The target was an HdeA/HdeB family chaperone from Aestuariivirga sp.

Target sequence: MTMQRTLAAAAISALAFAMPAAAETVDMATVKCAELETMKEDEVNFMFSWLLGYAGGQASDTTIDLGSMDSVGKSIGEYCAENPDVGLVSAVTYVLSE

Starting antibody Fv, with heavy (H:) and light (L:) chains each numbered sequentially: VH: QVQLQESGPGLVKPSETLSLTCTVSGGSINGLLILWGWIRQPPGKGLEWIGSILNGEITDYNPSLKSRVTISVDTSKNQFSLKMNSMTAADTAVYYCARATLIMTLKNLRLRSQPEQYWGQGTLVTVSS VL: QSALTQPPSVSGAPGQRVAISCTGSSANIGAGYDVHWYQQLPRTAPKLLIYGNSNRASGVPDRFSGSQSGTSASLVITGLQPEDEADYFCQSSKGSARILVFGTGTKVTVL

The two are predicted to dock like this:
């Protein structure tokens, strides 16, 4: 998808130029829990949104519970603090499958 | 189409360790949101879930078997395995490997199990002296 | 780990309707975990029949239907056929979606 650089105005720049992920590729299966503690807030939000989209991609229900997101994020953080060598995708999957 | 095949000994002596391997073909064992599981069935009886491994990393076991069971993955061979220590005659059963997938319900940000129809053919393990 | 309770056997003549109950508790079916059903023909591996309480697996005739209410589920076979003679197992989860629990199994006999 080609976007005009002028769409990178203040509000669009956060969407269009989200971080190193826009400039390089990352295999999400290789990201470990330990890396969560050193990630910037924008990177955490992007990764979490991507993981929720990936995990929910086969759902037939288009509604989403925004009220649970803070508690889910806290549970993932707690799990990852205890399990730094576990993959982040696996940690999210574990927490969401409780 | 994904296919699963169990392999291992058909006879195990009491107190020894069972070791079974499930070979996955037609798909990668490295898929995300996938549970690779072991299930057994004593002759003429019901199904008992033994345990599973999530994404090759996180194991869950039946609490009644947990102290004797280990499930692991060998990604280079596209296989996952079951070890069960201290076998007794009560462990005589057909052992199946199986694949399930987790999907999200967005309503409460929870994953639910959506078992696939992929089961191995089963292998009979007899525990006898 | 407790099993889900099913009747040991049910029977019916060809063309009749049979129903198989799957009784759980507030810790499994009643906690909102889905119920799946498997058909096991003699000397074969179980095959997925119904998933997510009521969805038929690919290739399953619509004479098979599943439902769930409260802490229990039901599999109904209408228009019973000789080839439906098999064992049927329900399955749900307990404590997490990753922890599976099977029903005790029901033998369906076609008279």
């Amino acid at each position: 998808m080609t976007m005009q650089r002028t769409l990178a105005a203040a509000a669009i720049s956060a969407l269009a130029f989200a971080m190193p992920a826009a400039a390089e590729t990352v295999d999400m299966a290789t990201v470990k829990c330990a890396e969560l503690e050193t990630m910037k807030e924008d990177e955490v939000n992007f990764m979490f949104s991507w993981l929720l989209g990936y995990a929910g991609g086969q759902a037939s229900d288009t509604t989403i519970d925004l009220g649970s997101m803070d508690s889910v994020g806290k549970s993932i953080g707690e799990y990852c603090a205890e399990n730094p060598d576990v993959g982040l995708v696996s940690a999210v999957t574990y927490v969401l499958s409780e | 189409q994904v296919q699963l095949q169990e392999s291992g000994p058909g006879l195990v002596k009491p107190s020894e360790t069972l070791s079974l391997t499930c070979t996955v073909s037609g798909g990668s064992i490295n898929g995300l949101l996938i549970l690779w599981g072991w299930i057994r069935q004593p002759p003429g009886k019901g199904l008992e879930w033994i345990g599973s491994i999530l994404n090759g990393e996180i194991t869950d076991y039946n609490p009644s078997l947990k102290s004797r069971v280990t499930i692991s993955v060998d990604t280079s061979k596209n296989q996952f395995s079951l070890k069960m220590n201290s076998m007794t005659a009560a462990d005589t059963a057909v052992y199946y490997c199986a694949r399930a997938t987790l999907i999200m319900t967005l309503k409460n940000l929870r994953l639910r199990s959506q078992p696939e129809q992929y089961w191995g053919q089963g292998t009979l393990v007899t525990v006898s002296s | 780990q407790s099993a889900l309770t099913q009747p040991p056997s049910v029977s019916g003549a060809p063309g009749q309707r049979v129903a198989i109950s799957c009784t759980g508790s507030s810790a499994n079916i009643g906690a909102g975990y889905d119920v799946h059903w498997y058909q096991q023909l003699p000397r074969t591996a179980p095959k997925l029949l119904i998933y997510g309480n009521s969805n038929r697996a690919s290739g399953v005739p619509d004479r098979f239907s599943g439902s769930q209410s409260g802490t229990s589920a039901s599999l109904v076979i209408t228009g019973l056929q000789p080839e439906d003679e098999a064992d049927y197992f329900c399955q749900s989860s307990k404590g997490s979606a990753r922890i599976l629990v099977f029903g005790t199994g029901t033998k369906v006999t076609v008279l």

All structures and binding effects described here were predicted by computation, and none was measured.

The first design combined H:Leu106Phe and H:Asn108Asp in CDR-H3. The leucine lay against target Ile64 and shared a backbone hydrogen bond with Asp65, which the asparagine only grazed (residues without a prefix are the target's). Predicted affinity held level. Phenylalanine also reached Leu52 and Gly56, to no net benefit, while aspartate stayed peripheral.

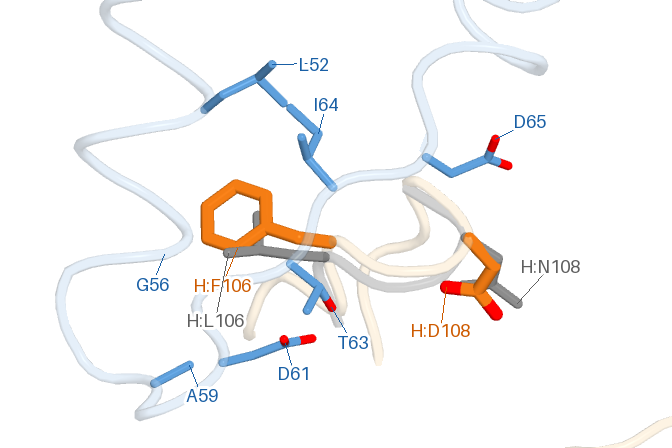
H:Leu106Phe with H:Asn108Asp near target Leu52, Gly56, Ile64 and Asp65, with old side chains gray, new ones orange and target residues blue. The close-ups each come from a single predicted structure, whose polar contacts are dashed; the text counts only contacts that most of the models share.

H:Asn108Ala removed that same amide beside Asp65. Predicted binding hardly moved. Alanine also just brushed Asp65, suggesting that this side chain contributed little.

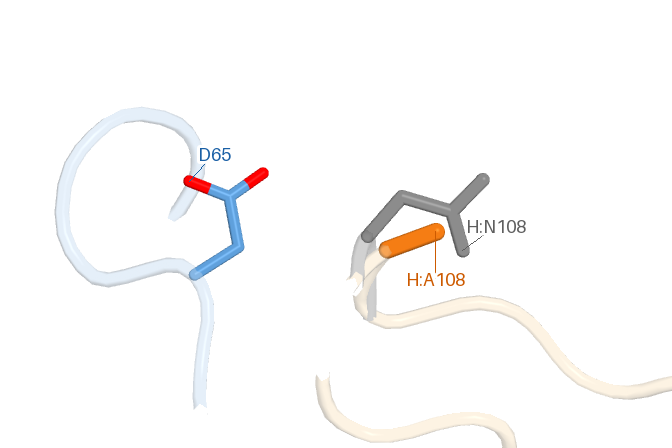
H:Asn108Ala beside target Asp65.

H:Leu111Ala shortened a CDR-H3 residue that rested on helical Thr93, Leu96 and Ser97. Again, predicted affinity was about the same. Alanine kept the Ser97 contact and a backbone hydrogen bond to Leu96, so leucine's extra carbons had apparently added little.

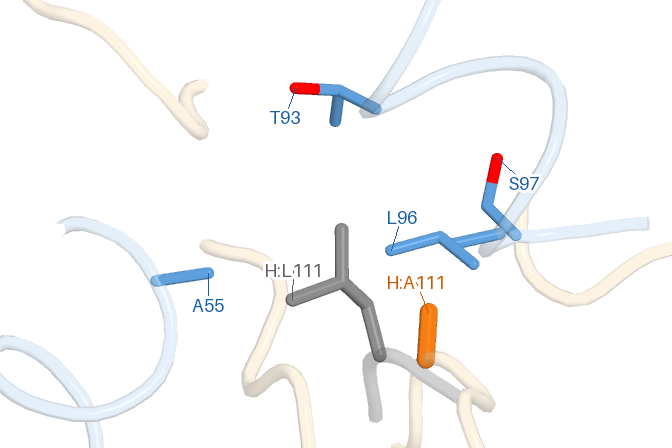
H:Leu111Ala near target Ala55, Thr93, Leu96 and Ser97.

Next came H:Glu57Gln with L:Arg98Lys. The CDR-H2 glutamate hydrogen-bonded to Ser90 and the Gly87 backbone; the CDR-L3 arginine hydrogen-bonded to Ser97 and the Tyr94 backbone and formed a salt bridge with Glu98. Predicted affinity fell steeply. The complex could not be modelled with confidence, and either substitution might have been responsible.

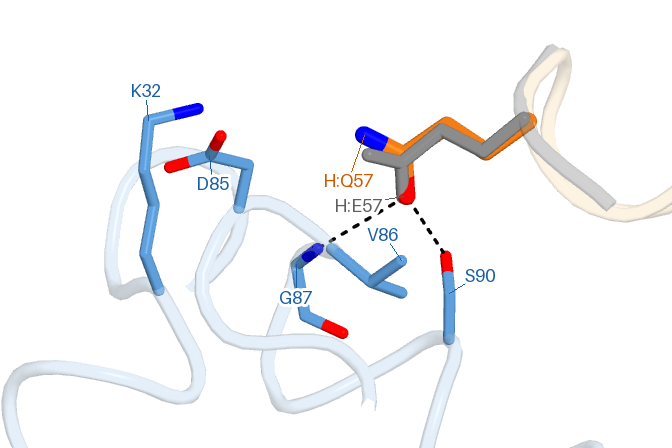
H:Glu57Gln near target Val86, Gly87 and Ser90.

H:Glu57Asn altered only the glutamate that held Gly87 and Ser90. It was predicted to diminish binding greatly. No reliable arrangement emerged here either. Since both designs had swapped a carboxylate for a neutral amide, this site plausibly needed a charged hydrogen-bond acceptor.

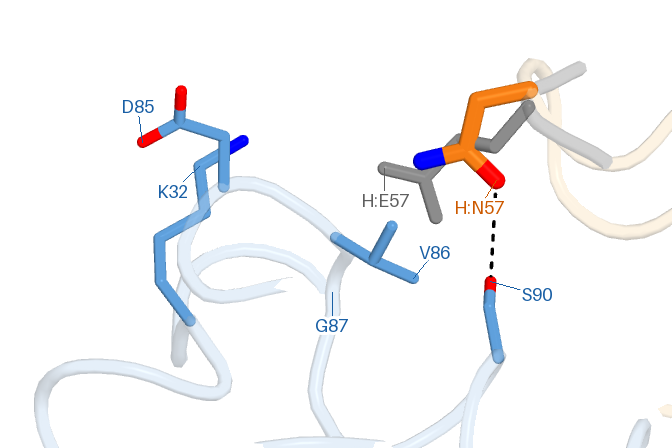
H:Glu57Asn near target Val86, Gly87 and Ser90.

H:Leu111Phe put a ring in place of the leucine on Thr93, Leu96 and Ser97. Predicted affinity rose, and this design became the current lead. Phenylalanine retained those contacts and added Ala55, probably filling the space between two target helices more completely. Elsewhere, H:Leu32 reached Ala29, and L:Ser96 hydrogen-bonded to the Ser97 backbone.

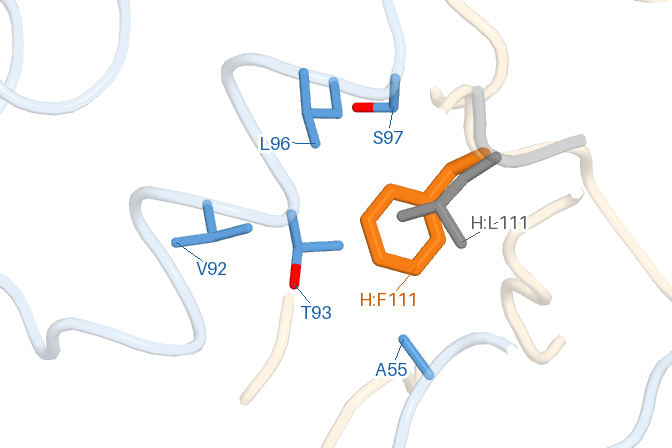
H:Leu111Phe among target Ala55, Val92, Thr93, Leu96 and Ser97.

In that lead, H:Leu106 touched Leu52, Gly56 and Ile64, and the next substitution was H:Leu106Tyr. This was predicted to boost binding and was carried forward. Tyrosine preserved the packing and added hydrogen bonds to the backbone of Leu52 and Gly57. Its hydroxyl may have helped by satisfying polar groups where a target helix ended.

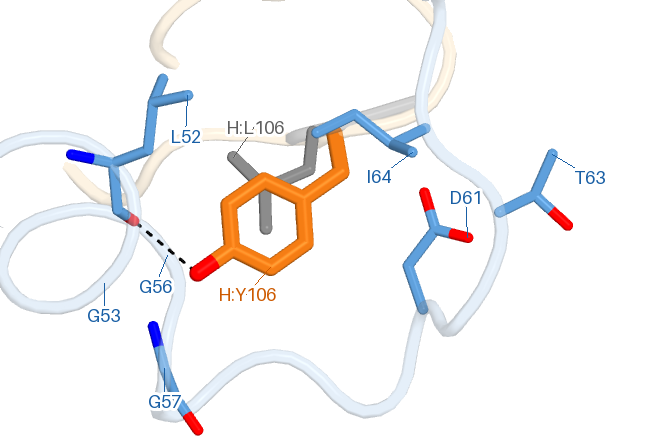
H:Leu106Tyr near target Leu52, Gly56, Gly57 and Ile64.

H:Lys107Arg changed the neighbor, whose backbone hydrogen-bonded to Asp61 and Thr63 in a target loop. Predicted affinity stayed near that of the current lead. Arginine formed a salt bridge with Asp61 and engaged Thr63 more fully, but the cost of shedding water may have offset these polar gains.

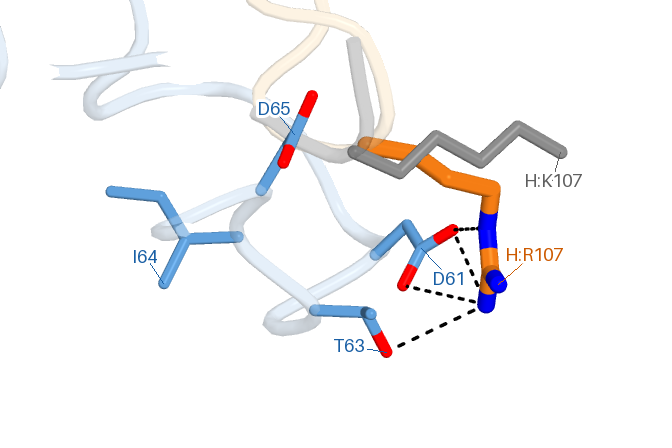
H:Lys107Arg near target Asp61, Thr63 and Asp65.

H:Leu54Ile was then paired with H:Phe111Ile. The CDR-H2 leucine sat on Thr93 and Tyr94, while the phenylalanine spanned Ala55, Thr93, Leu96 and Ser97. Together they were predicted to diminish binding. H:Ile54 added Ser90, but H:Ile111 lost Ala55 and Thr93. Losing the ring's reach was a plausible cause, although the two effects could not be separated.

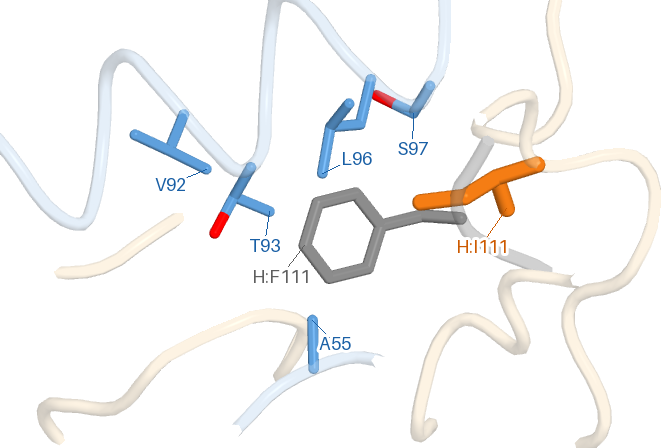
H:Phe111Ile near target Ala55, Thr93, Leu96 and Ser97.

In CDR-H1, H:Leu33Phe enlarged a residue nestled against Tyr54, Ala55 and Thr93. The design was predicted to bind about as well as the current lead. The ring added Val89, but H:Met104 lost its Leu52 contact and its backbone bond to Ala55, so gains and losses perhaps cancelled.

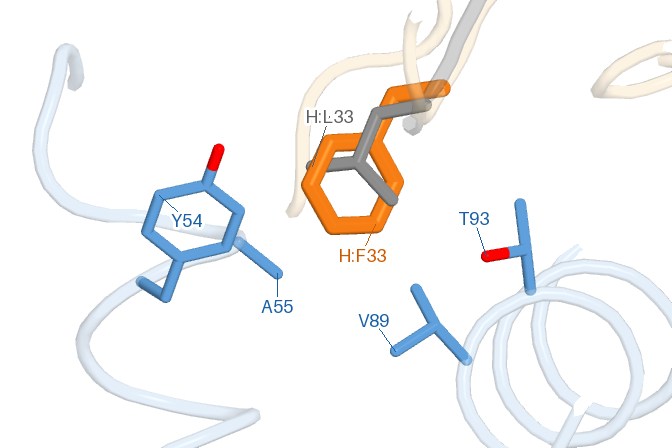
H:Leu33Phe among target Tyr54, Ala55, Val89 and Thr93.

Another design joined H:Met104Leu to H:Lys107Arg. The CDR-H3 methionine contacted Leu52 and Ala55, and the lysine lay along Asp61 and Thr63. Predicted affinity rose, and both substitutions entered the current lead. Leucine kept methionine's contacts, arginine again paired with Asp61, and H:Leu102 settled onto Thr93. Because arginine alone had been neutral, the gain likely came from the less flexible leucine or from the combination.

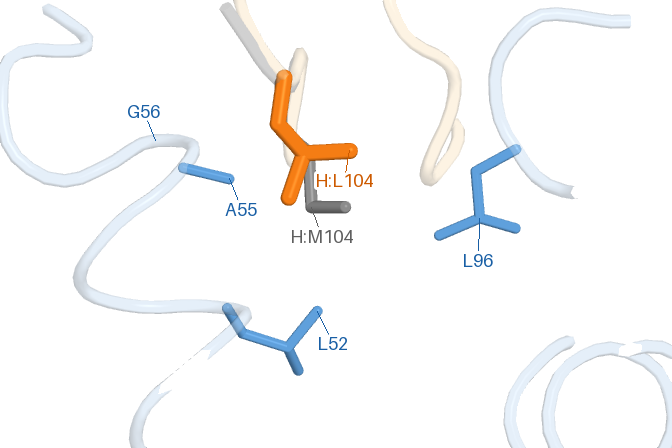
H:Met104Leu near target Leu52, Ala55, Gly56 and Leu96.

H:Leu32Ser and H:Leu102Lys made two hydrophobic positions polar. The CDR-H1 leucine covered Ala29, Tyr54 and Val89, and its CDR-H3 counterpart leaned on Thr93. There was a large fall in predicted affinity. Serine scarcely reached the old partners, lysine only skimmed Gln58, and H:Leu104 lost Leu52. The pair had probably undone the hydrophobic packing, though neither was tested alone.

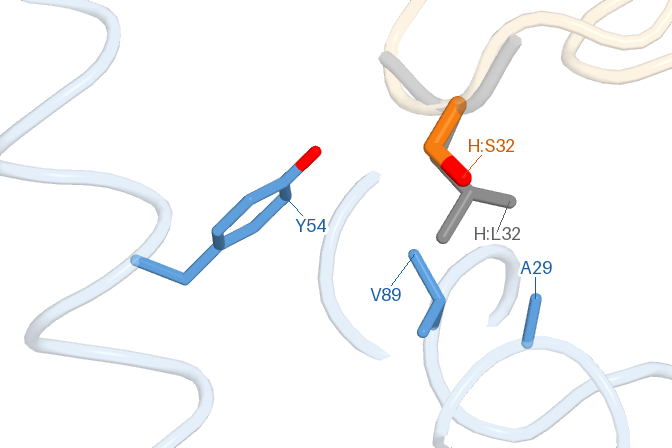
H:Leu32Ser near target Ala29, Tyr54 and Val89.

H:Leu54Ile returned alongside H:Leu102Ser; both leucines touched Thr93, and H:Leu54 also met Tyr94. This pairing was predicted to diminish binding. Isoleucine again added Ser90, serine made no lasting contact, and the antibody shifted on the target. In both designs containing H:Ile54, H:Leu32 left Ala29 and H:Leu33 left Tyr54, hinting that this isoleucine disturbed CDR-H1.

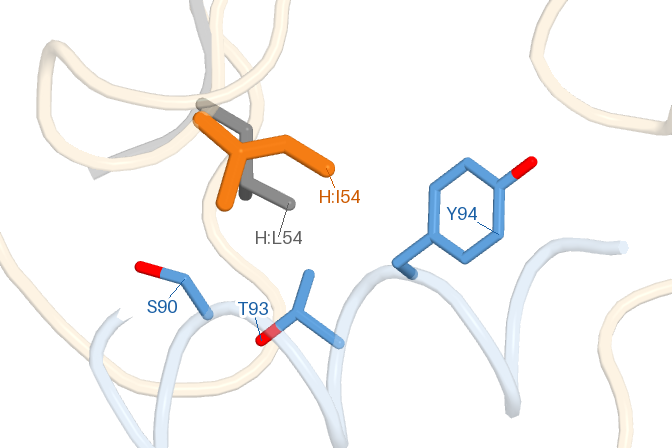
H:Leu54Ile near target Ser90, Thr93 and Tyr94.

H:Phe111Val replaced only the ring that linked Ala55 with Thr93, Leu96 and Ser97. Predicted affinity fell sharply. Valine lost Ala55 and Thr93, while H:Leu104 and H:Tyr106 gave up hydrogen bonds to the target backbone. Size was probably not the whole explanation, since alanine had matched leucine earlier; branching close to the backbone may also have suited this loop poorly.

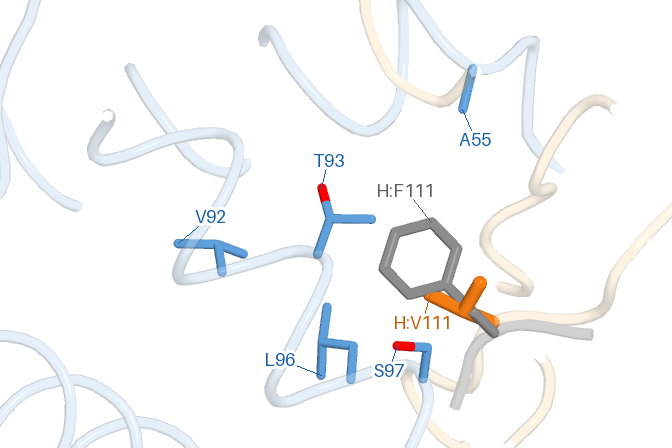
H:Phe111Val near target Ala55, Thr93, Leu96 and Ser97.

H:Ile34Asp introduced a charge at a CDR-H1 position with no persistent target contact. Predicted affinity fell. Aspartate did not engage the target either, but H:Leu33, H:Leu54 and H:Ile58 lost contacts with Thr93, Tyr94 and Val86, respectively. The isoleucine may have supported these loops from within the antibody.

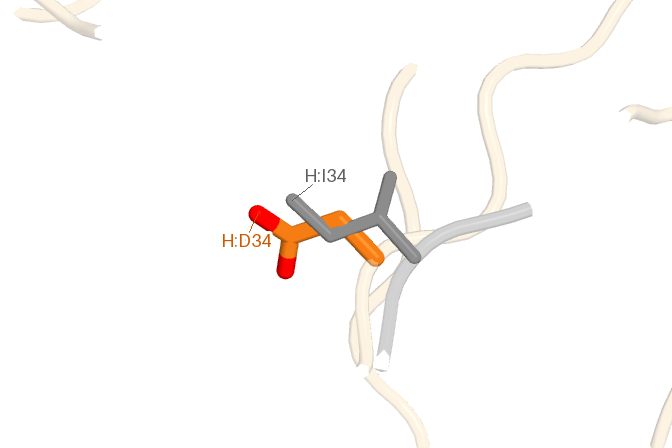
H:Ile34Asp, with no target residue close enough to be drawn.

H:Tyr106Leu reversed an earlier substitution. By now the tyrosine hydrogen-bonded to the backbone of Leu52, Gly56 and Gly57, and also touched Ala59 and Ile64. Predicted binding was essentially unchanged, and the current lead kept its tyrosine. Leucine lost those hydrogen bonds but still met Leu52, Gly56 and Ile64. The contacts did not explain why tyrosine's earlier advantage had faded; it may have depended on the surrounding sequence.

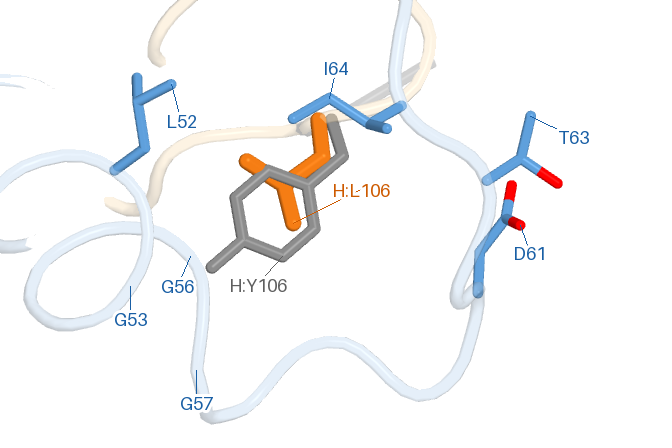
H:Tyr106Leu near target Leu52, Gly56, Gly57 and Ile64.

H:Leu109Tyr enlarged the CDR-H3 residue lying against Ile64, Asp65 and Met69. The substitution was predicted to diminish binding. Tyrosine reached Phe48 and Leu52 and hydrogen-bonded to Asp65, Gly67 and Ser68, yet H:Leu102 left Thr93 and H:Leu104 lost its backbone bond to Ala55. Accommodating the ring seemingly pulled the rest of the loop out of place.

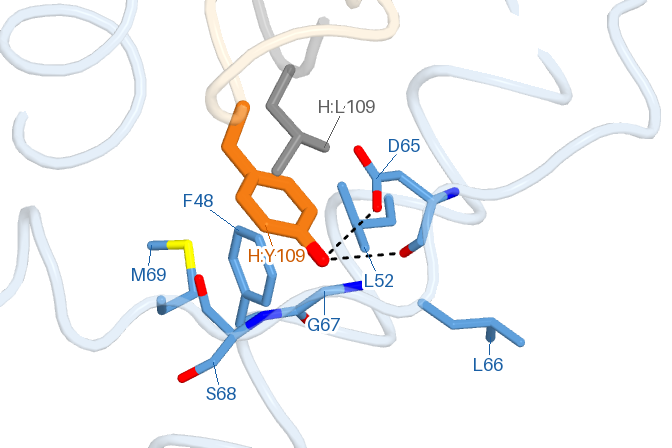
H:Leu109Tyr among target Phe48, Leu52, Asp65, Gly67, Ser68 and Met69.

The best design overall carried H:Met104Leu, H:Leu106Tyr, H:Lys107Arg and H:Leu111Phe, all in CDR-H3. Its interface was modelled with confidence, and its predicted affinity was far above that of the starting antibody.

Final sequence: VH: QVQLQESGPGLVKPSETLSLTCTVSGGSINGLLILWGWIRQPPGKGLEWIGSILNGEITDYNPSLKSRVTISVDTSKNQFSLKMNSMTAADTAVYYCARATLILTYRNLRFRSQPEQYWGQGTLVTVSS VL: QSALTQPPSVSGAPGQRVAISCTGSSANIGAGYDVHWYQQLPRTAPKLLIYGNSNRASGVPDRFSGSQSGTSASLVITGLQPEDEADYFCQSSKGSARILVFGTGTKVTVL

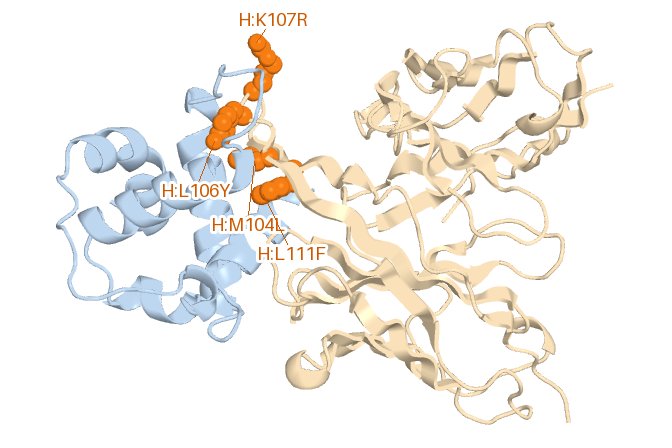
The whole final complex, with the target pale blue, the binder pale orange and side chains that differ from the start as orange spheres.

Taken together, the predictions favored hydrophobic coverage of the target helices bearing Leu52 to Ala55 and Val89 to Ser97. The best-scoring arrangement had phenylalanine at H:111 and leucines at H:32, H:54, H:102 and H:104, with leucine also preferred at H:109 against the Ile64 region. Leucine or phenylalanine served at H:33, and tyrosine or leucine at H:106, while H:108 was permissive. Among the polar contacts, the predictions favored glutamate at H:57 facing Gly87 and Ser90. Arginine at H:107 suited Asp61 without helping on its own, and L:Arg98 beside Tyr94 and Ser97 was safest left in place.

The predictions disfavored neutral amides at H:57, valine at H:111, aspartate at H:34 and tyrosine at H:109. On evidence from paired substitutions only, they also argued against isoleucine at H:54 or H:111 and polar residues at H:32 or H:102. Extra contacts appeared worthwhile only when the neighboring residues kept their own hold on the target.